Our target is the cellobiose-specific IIA component of an Enterococcus phosphotransferase system, a sugar-uptake pathway. The site is mostly helical, with acidic, histidine and hydrophobic side chains close together and a short loop alongside.

The target sequence: MENKLVEEDWIIGLILQGGSARSLAMQAIDQASIGQYQQSEALMSQAHEALSIAHDYHSLLTHETIEEAVLPTPLLLMHGQDHLMSAITTIDMADRMILLYRRLDKGGI

We start from this nanobody: QVQLVESGGGLVQAGGSLRLSCAASGFTLPIHLEAWYRQAPGKEREWVAAINDRLGITKYADSVKGRFTISRDNAKNTVYLQMNSLKPEDTAVYYCYVDSWGDYWGQGTQVTVSA

In silico complex, binder last:
């Protein structure tokens, strides 16, 4: 018996947490690029937490928690899903870029 | 290894109660949703109830609102479905579902409500 206004809040949560996860991952890359690896790791930890929360909202939205047609508009839900997918990809690439920066620092040819 | 162990199904008369349990183990990634689904003979599997513990959110299908309660015991890593005021229409195989970066299903437990 959660109302439809709550579902819109879930989409907003998905968008905000997905965006936050992406932003934190980008900041982690920036810190690694200047050799600040401890800060980079802390930012990645925060990015993973934001992504996990975004996934919580996405899971609630995609498992049909309401039988009635009290669904968010398709465009807004699609926007939220885009943010989640962007965050997943950005975090995956950030992990690899941070490893690359570490390898360049150690391997210096 | 991921395991979902369901229990608590059985035969009960209309108006009666049952409590289903689903004990989860072996998950190494966060659990994002725990839910109960059911499937009556000749029908499609349908969602019944869901819980997200981190957000403190529970949801119910309209057909079970006010009669069923989903809850979680974090110490036992177990989700429950308390089913009260059971009706013959609630007769189905009940499945535990977990989303943890993948879809995980229990084996199903039969609930039969006699008139």
């Amino acid at each position: 018996m959660e109302n439809k206004l709550v579902e819109e809040d879930w989409i907003i949560g998905l968008i905000l947490q997905g965006g936050s996860a992406r932003s934190l991952a980008m900041q982690a890359i920036d810190q690694a690029s200047i050799g600040q690896y401890q800060q980079s790791e802390a930012l990645m930890s925060q990015a993973h937490e934001a992504l996990s929360i975004a996934h919580d909202y996405h899971s609630l939205l995609t498992h049909e928690t309401i039988e009635e047609a009290v669904l968010p508009t398709p465009l807004l839900l699609m926007h939220g899903q885009d943010h989640l997918m962007s965050a997943i990809t950005t975090i995956d690439m950030a992990d690899r870029m941070i490893l690359l920066y570490r390898r360049l620092d150690k391997g210096g040819i | 290894q991921v395991q979902l162990v369901e229990s608590g199904g059985g035969l009960v008369q209309a108006g009666g109660s049952l409590r289903l349990s689903c004990a989860a183990s072996g998950f190494t990634l966060p659990i994002h949703l725990e839910a109960w689904y059911r499937q009556a003979p000749g029908k499609e599997r349908e969602w019944v109830a869901a819980i997200n513990d981190r957000l403190g959110i529970t949801k119910y299908a309209d057909s079970v609102k006010g009669r069923f309660t989903i809850s979680r015991d974090n110490a036992k890593n177990t989700v429950y479905l308390q089913m009260n005021s059971l009706k013959p229409e609630d007769t189905a195989v009940y499945y535990c579902y977990v989303d943890s970066w993948g879809d995980y299903w229990g084996q199903g437990t039969q609930v039969t409500v006699s008139a």

Numbering runs sequentially along each chain, with no antibody scheme. The structures are models, so every effect on binding is a prediction. Each step changes the nanobody and is compared with the parent, the best design so far.

We begin in CDR2 with N52H/L55V. The binder's Asn52 hydrogen-bonds to the target's Asp56 and rests against Leu60, while its Leu55 lies on Asp56 and Tyr57. The variant is a poorer predicted binder. It has no reliable pose, and we cannot divide the blame between the changes.

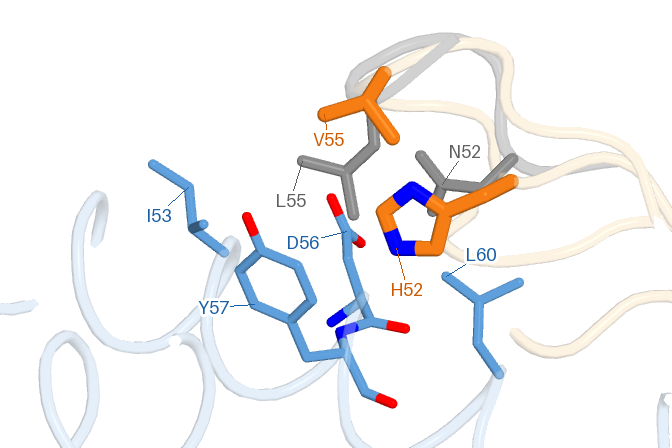
N52H/L55V is overlaid on the parent's pose near target Ile53, Asp56, Tyr57 and Leu60, with old side chains gray, new ones orange and target residues blue. Dashes in these pictures mark polar contacts in a single prediction; a bond that most other predictions lack is treated as absent in the text.

N52Q alters only the asparagine that meets target Asp56 and Leu60. This is computed to be unfavorable. The placement is again uncertain; since glutamine keeps the amide but adds a carbon, reach probably matters here.

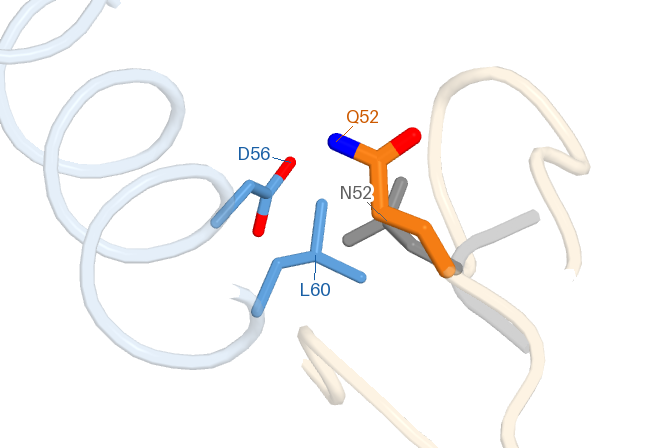
N52Q is overlaid on the parent's pose beside target Asp56 and Leu60.

E34D shortens a CDR1 glutamate that has no consistent contact with the target. The modelled interface improves, and this becomes the parent. Asp34 stays out of contact too, but the binder's Arg54 gains a hydrogen bond to the backbone of target Ser52, so the benefit may be indirect.

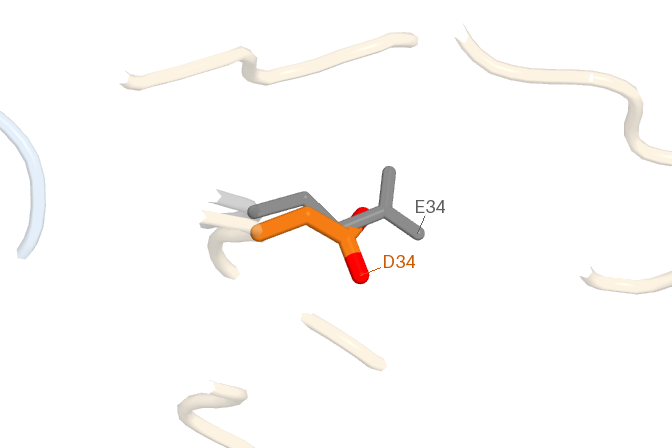
E34D is shown with no target residue close enough to draw.

T58V replaces a hydroxyl with a methyl on a CDR2 residue that makes no lasting target contact. Predicted binding is about the same, and we keep the parent. Valine also stays off the interface, which probably explains the indifference.

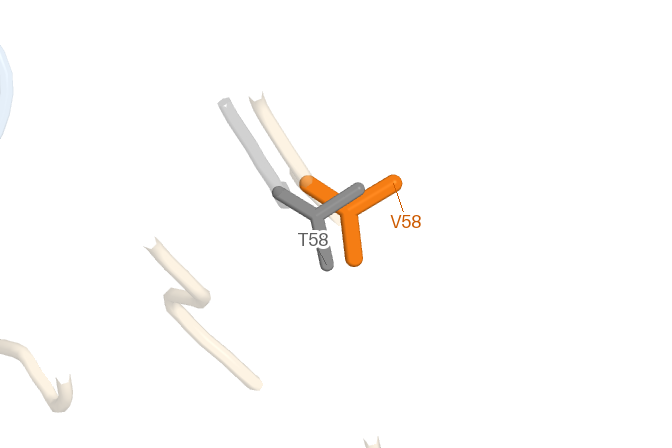
T58V is shown with no target residue in drawing range.

Next comes P30T/L33G in CDR1. Pro30 has no steady partner, whereas Leu33 lies against target Ser59, Leu60 and His63. The result is a better predicted binder, and both changes are carried forward. Neither new residue holds a contact, and the binder's His32 loses its packing on Ser52 and its hold on His55. However, binder Ala35 and Ala50 now meet His63, and Glu46 reaches Ile66. Removing the leucine may let the nanobody settle closer to the target's loop, though we cannot credit either change alone.

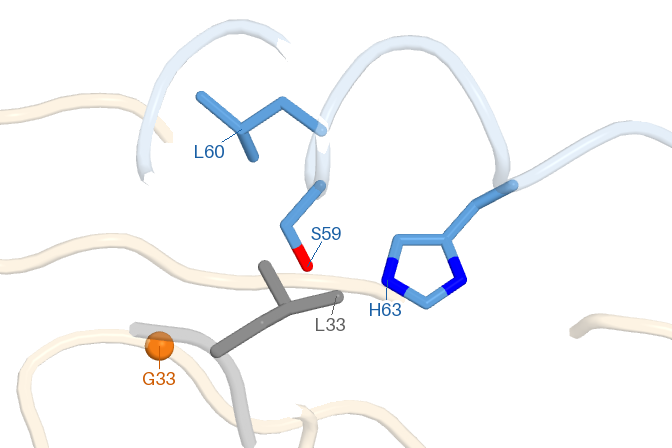
L33G is shown with target Ser59, Leu60 and His63.

In CDR3, D99F replaces an aspartate that sits against target His55 and Ser59 and hydrogen-bonds to both. The modelled interface deteriorates sharply. No dependable pose emerges, plausibly because a bulky phenyl ring cannot supply those bonds.

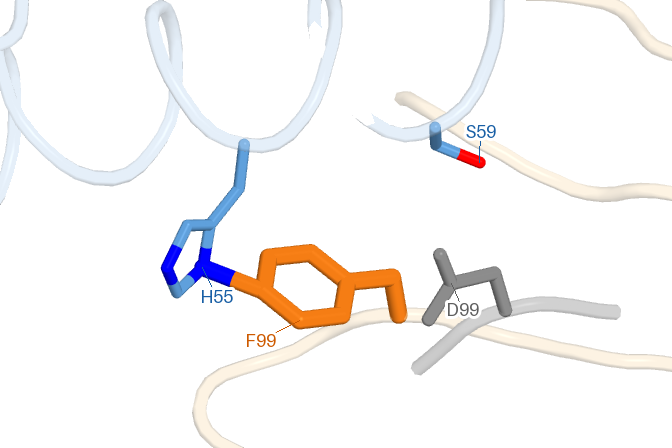
D99F is shown with target His55 and Ser59.

I57L moves the branch point of a CDR2 side chain lying on target Trp10 and Leu60. It is computed to be favorable and gives us a new parent. Leucine keeps the same partners, while binder His32 regains contact with Ser52 and hydrogen bonds to that residue's backbone and to His55. A subtly different hydrophobic fit may help seat the neighboring loop.

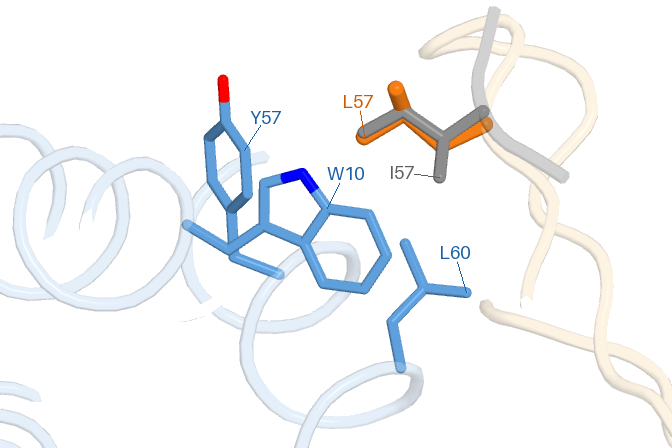
I57L is shown with target Trp10, Tyr57 and Leu60.

A35L enlarges the binder alanine that touches target His63. This makes a far poorer predicted binder. The model cannot place it with confidence, suggesting that there is little spare room beside the histidine.

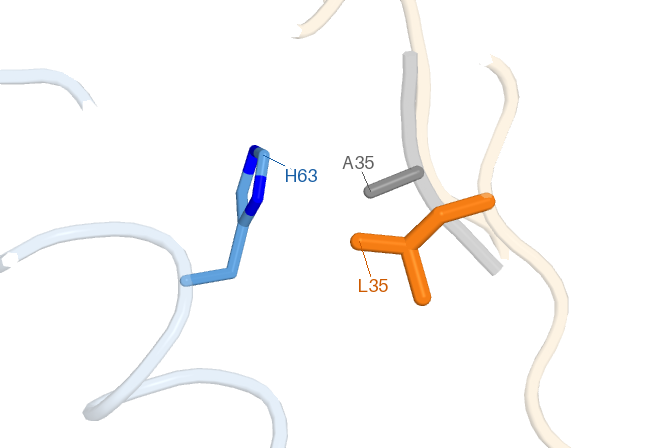
A35L is shown beside target His63.

Now take H32L. The binder's His32 nestles against target Ser52 and His55, hydrogen-bonding to the Ser52 backbone, His55 and Asp56. The change is computed to be strongly unfavorable. No trustworthy pose remains, and leucine's inability to join that polar network is a likely cause.

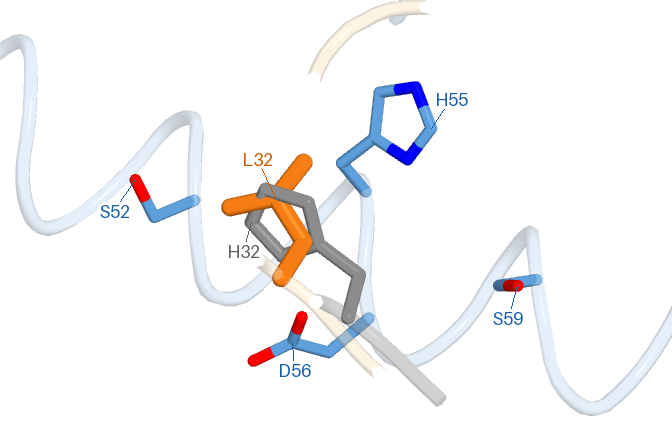
H32L is shown with target Ser52, His55, Asp56 and Ser59.

H32R puts a long, positive side chain in place of the same histidine, among target Ser52, His55 and Asp56. The modelled interface deteriorates greatly. Arginine forms a salt bridge with Asp56 and touches His55, but the Ser52 contacts disappear, binder Asp99 lets go of His55, and Ala35 leaves His63. Taken with leucine, this suggests that the position needs histidine's compact shape and bonding geometry together.

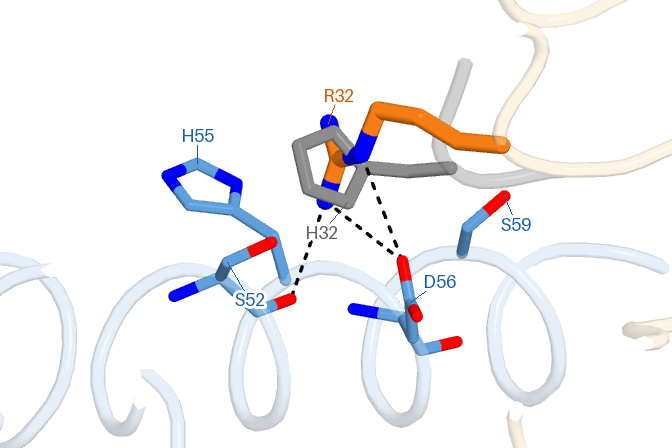
H32R is shown with target Ser52, His55, Asp56 and Ser59.

With K59Y we change a CDR2 lysine that forms a salt bridge with target Glu7, lies along Trp10 and hydrogen-bonds to the backbone of Leu60 and His63. We get a much poorer predicted binder. Its pose is unresolved; tyrosine probably cannot replace a charged tip that serves both an acid and backbone carbonyls.

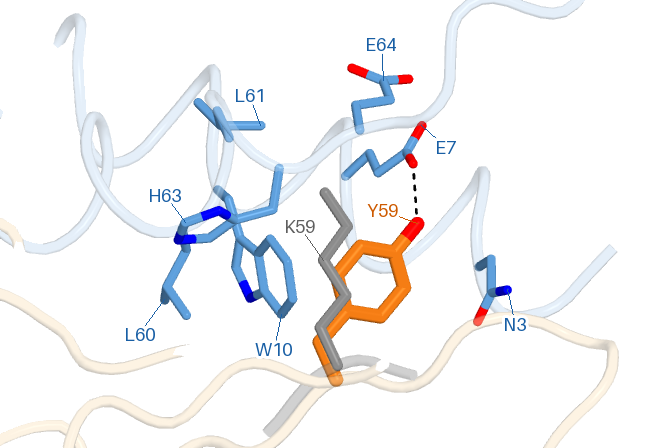
K59Y is shown with target Asn3, Glu7, Trp10, Leu60, Leu61, His63 and Glu64.

A35H/L57W puts rings where binder Ala35 meets target His63 and binder Leu57 meets Trp10 and Leu60. Together they are computed to be highly unfavorable. There is no convincing pose. Crowding at position 35 would fit the earlier leucine result, but the tryptophan's own effect is unknown.

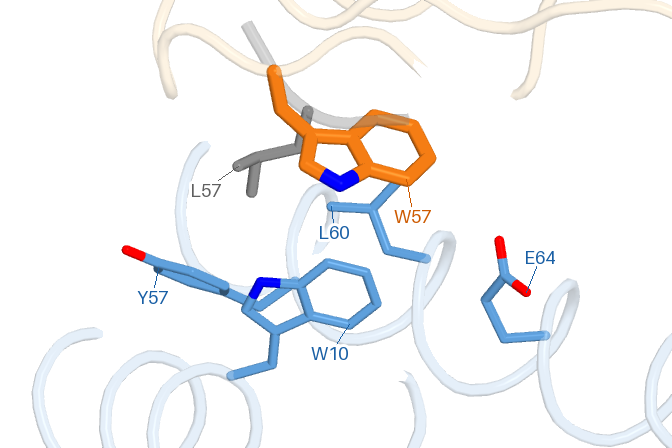
L57W is shown with target Trp10, Tyr57, Leu60 and Glu64.

Consider R54N/L55Y. The binder's Arg54 makes salt bridges to target Glu49 and Asp56 and hydrogen-bonds to Ser52, while Leu55 covers Asp56 and Tyr57. Here the modelled interface deteriorates severely. The variant finds no secure placement. Losing a positive charge amid acids is a plausible reason, although the tyrosine could also contribute.

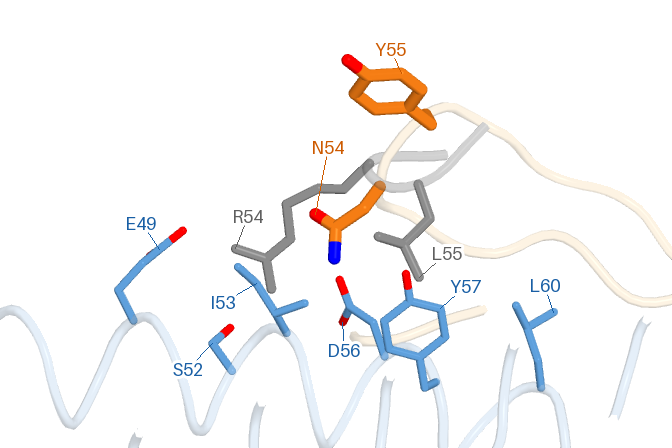
R54N/L55Y is overlaid on the parent's pose near target Glu49, Ser52, Ile53, Asp56, Tyr57 and Leu60.

D103E lengthens a CDR3 aspartate with no regular target partner. Predicted binding is essentially unchanged, so the parent stays. Glutamate keeps the charge and likewise finds no partner, so the target probably senses little difference.

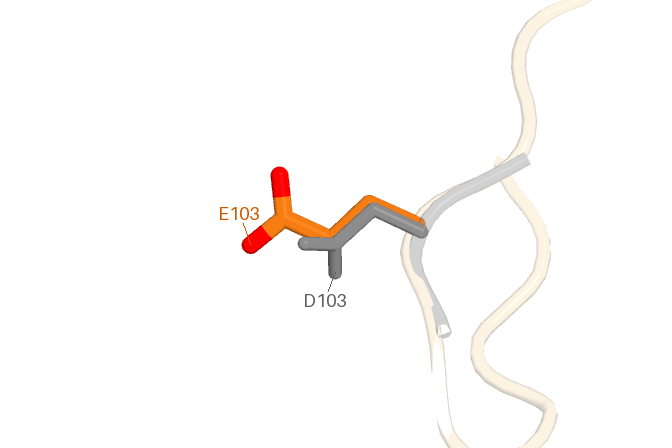
D103E is shown with no target residue near enough to appear.

A50T adds a branched, polar side chain where the binder's Ala50 touches target His63. This is a far poorer predicted binder. Threonine still meets His63, but binder Arg54 loses its packing and backbone bond at Ser52, and Lys59 loses its bond to the Leu60 backbone. The extra bulk may nudge CDR2 out of position.

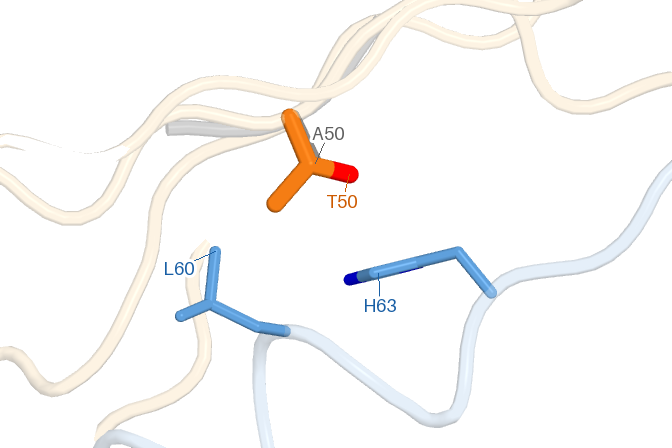
A50T is shown with target Leu60 and His63.

W101L shrinks the CDR3 tryptophan resting on target His55 and Ile88. The calculation finds this very unfavorable. Leucine makes no persistent contact, and binder His32 loses Ser52 and its hydrogen bond to His55. The broad ring probably both covers this patch and steadies the polar network beside it.

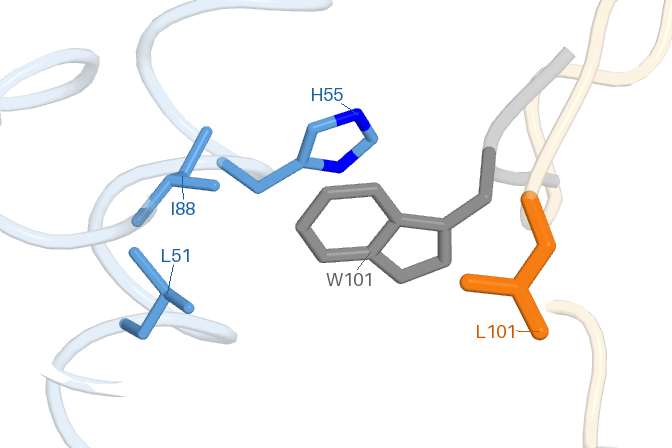
W101L is shown with target Leu51, His55 and Ile88.

The best design overall carries P30T/L33G/E34D/I57L. It is a far better predicted binder than the starting nanobody, and its interface is modelled with confidence.

Its sequence: QVQLVESGGGLVQAGGSLRLSCAASGFTLTIHGDAWYRQAPGKEREWVAAINDRLGLTKYADSVKGRFTISRDNAKNTVYLQMNSLKPEDTAVYYCYVDSWGDYWGQGTQVTVSA

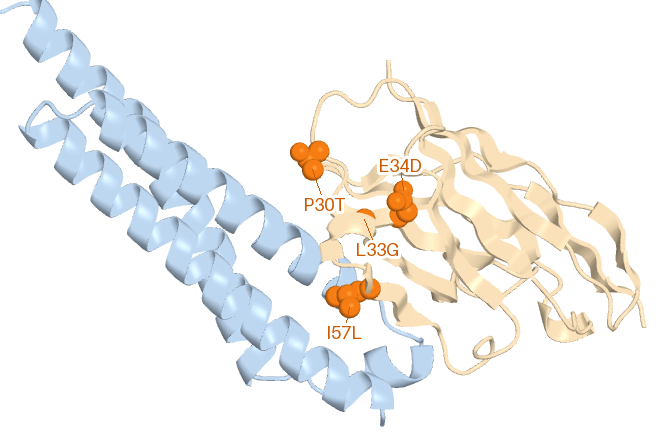
The whole final complex is shown with the target pale blue, the binder pale orange and the side chains that differ from the start as orange spheres.

So what does this target want? Along the helix bearing its Glu49, Ser52, His55, Asp56 and Ser59, the predictions favor precisely fitted polar partners: binder His32, the short amide of Asn52, acidic Asp99 and probably positive Arg54, which was only changed as part of a pair. They also favor a positive Lys59 facing target Glu7, leucine at binder position 57 over Trp10 and Leu60, and the large aromatic Trp101 over His55 and Ile88.

Around the target's His63, the models prefer small side chains: alanine at binder positions 35 and 50, and glycine at 33, at least together with Thr30. Away from direct contact, they favor Asp34 and tolerate conservative swaps at 58 and 103. They argue against adding bulk near His63, trading the polar anchors for hydrophobic groups, shrinking the tryptophan, or gaining a salt bridge at the expense of the surrounding network.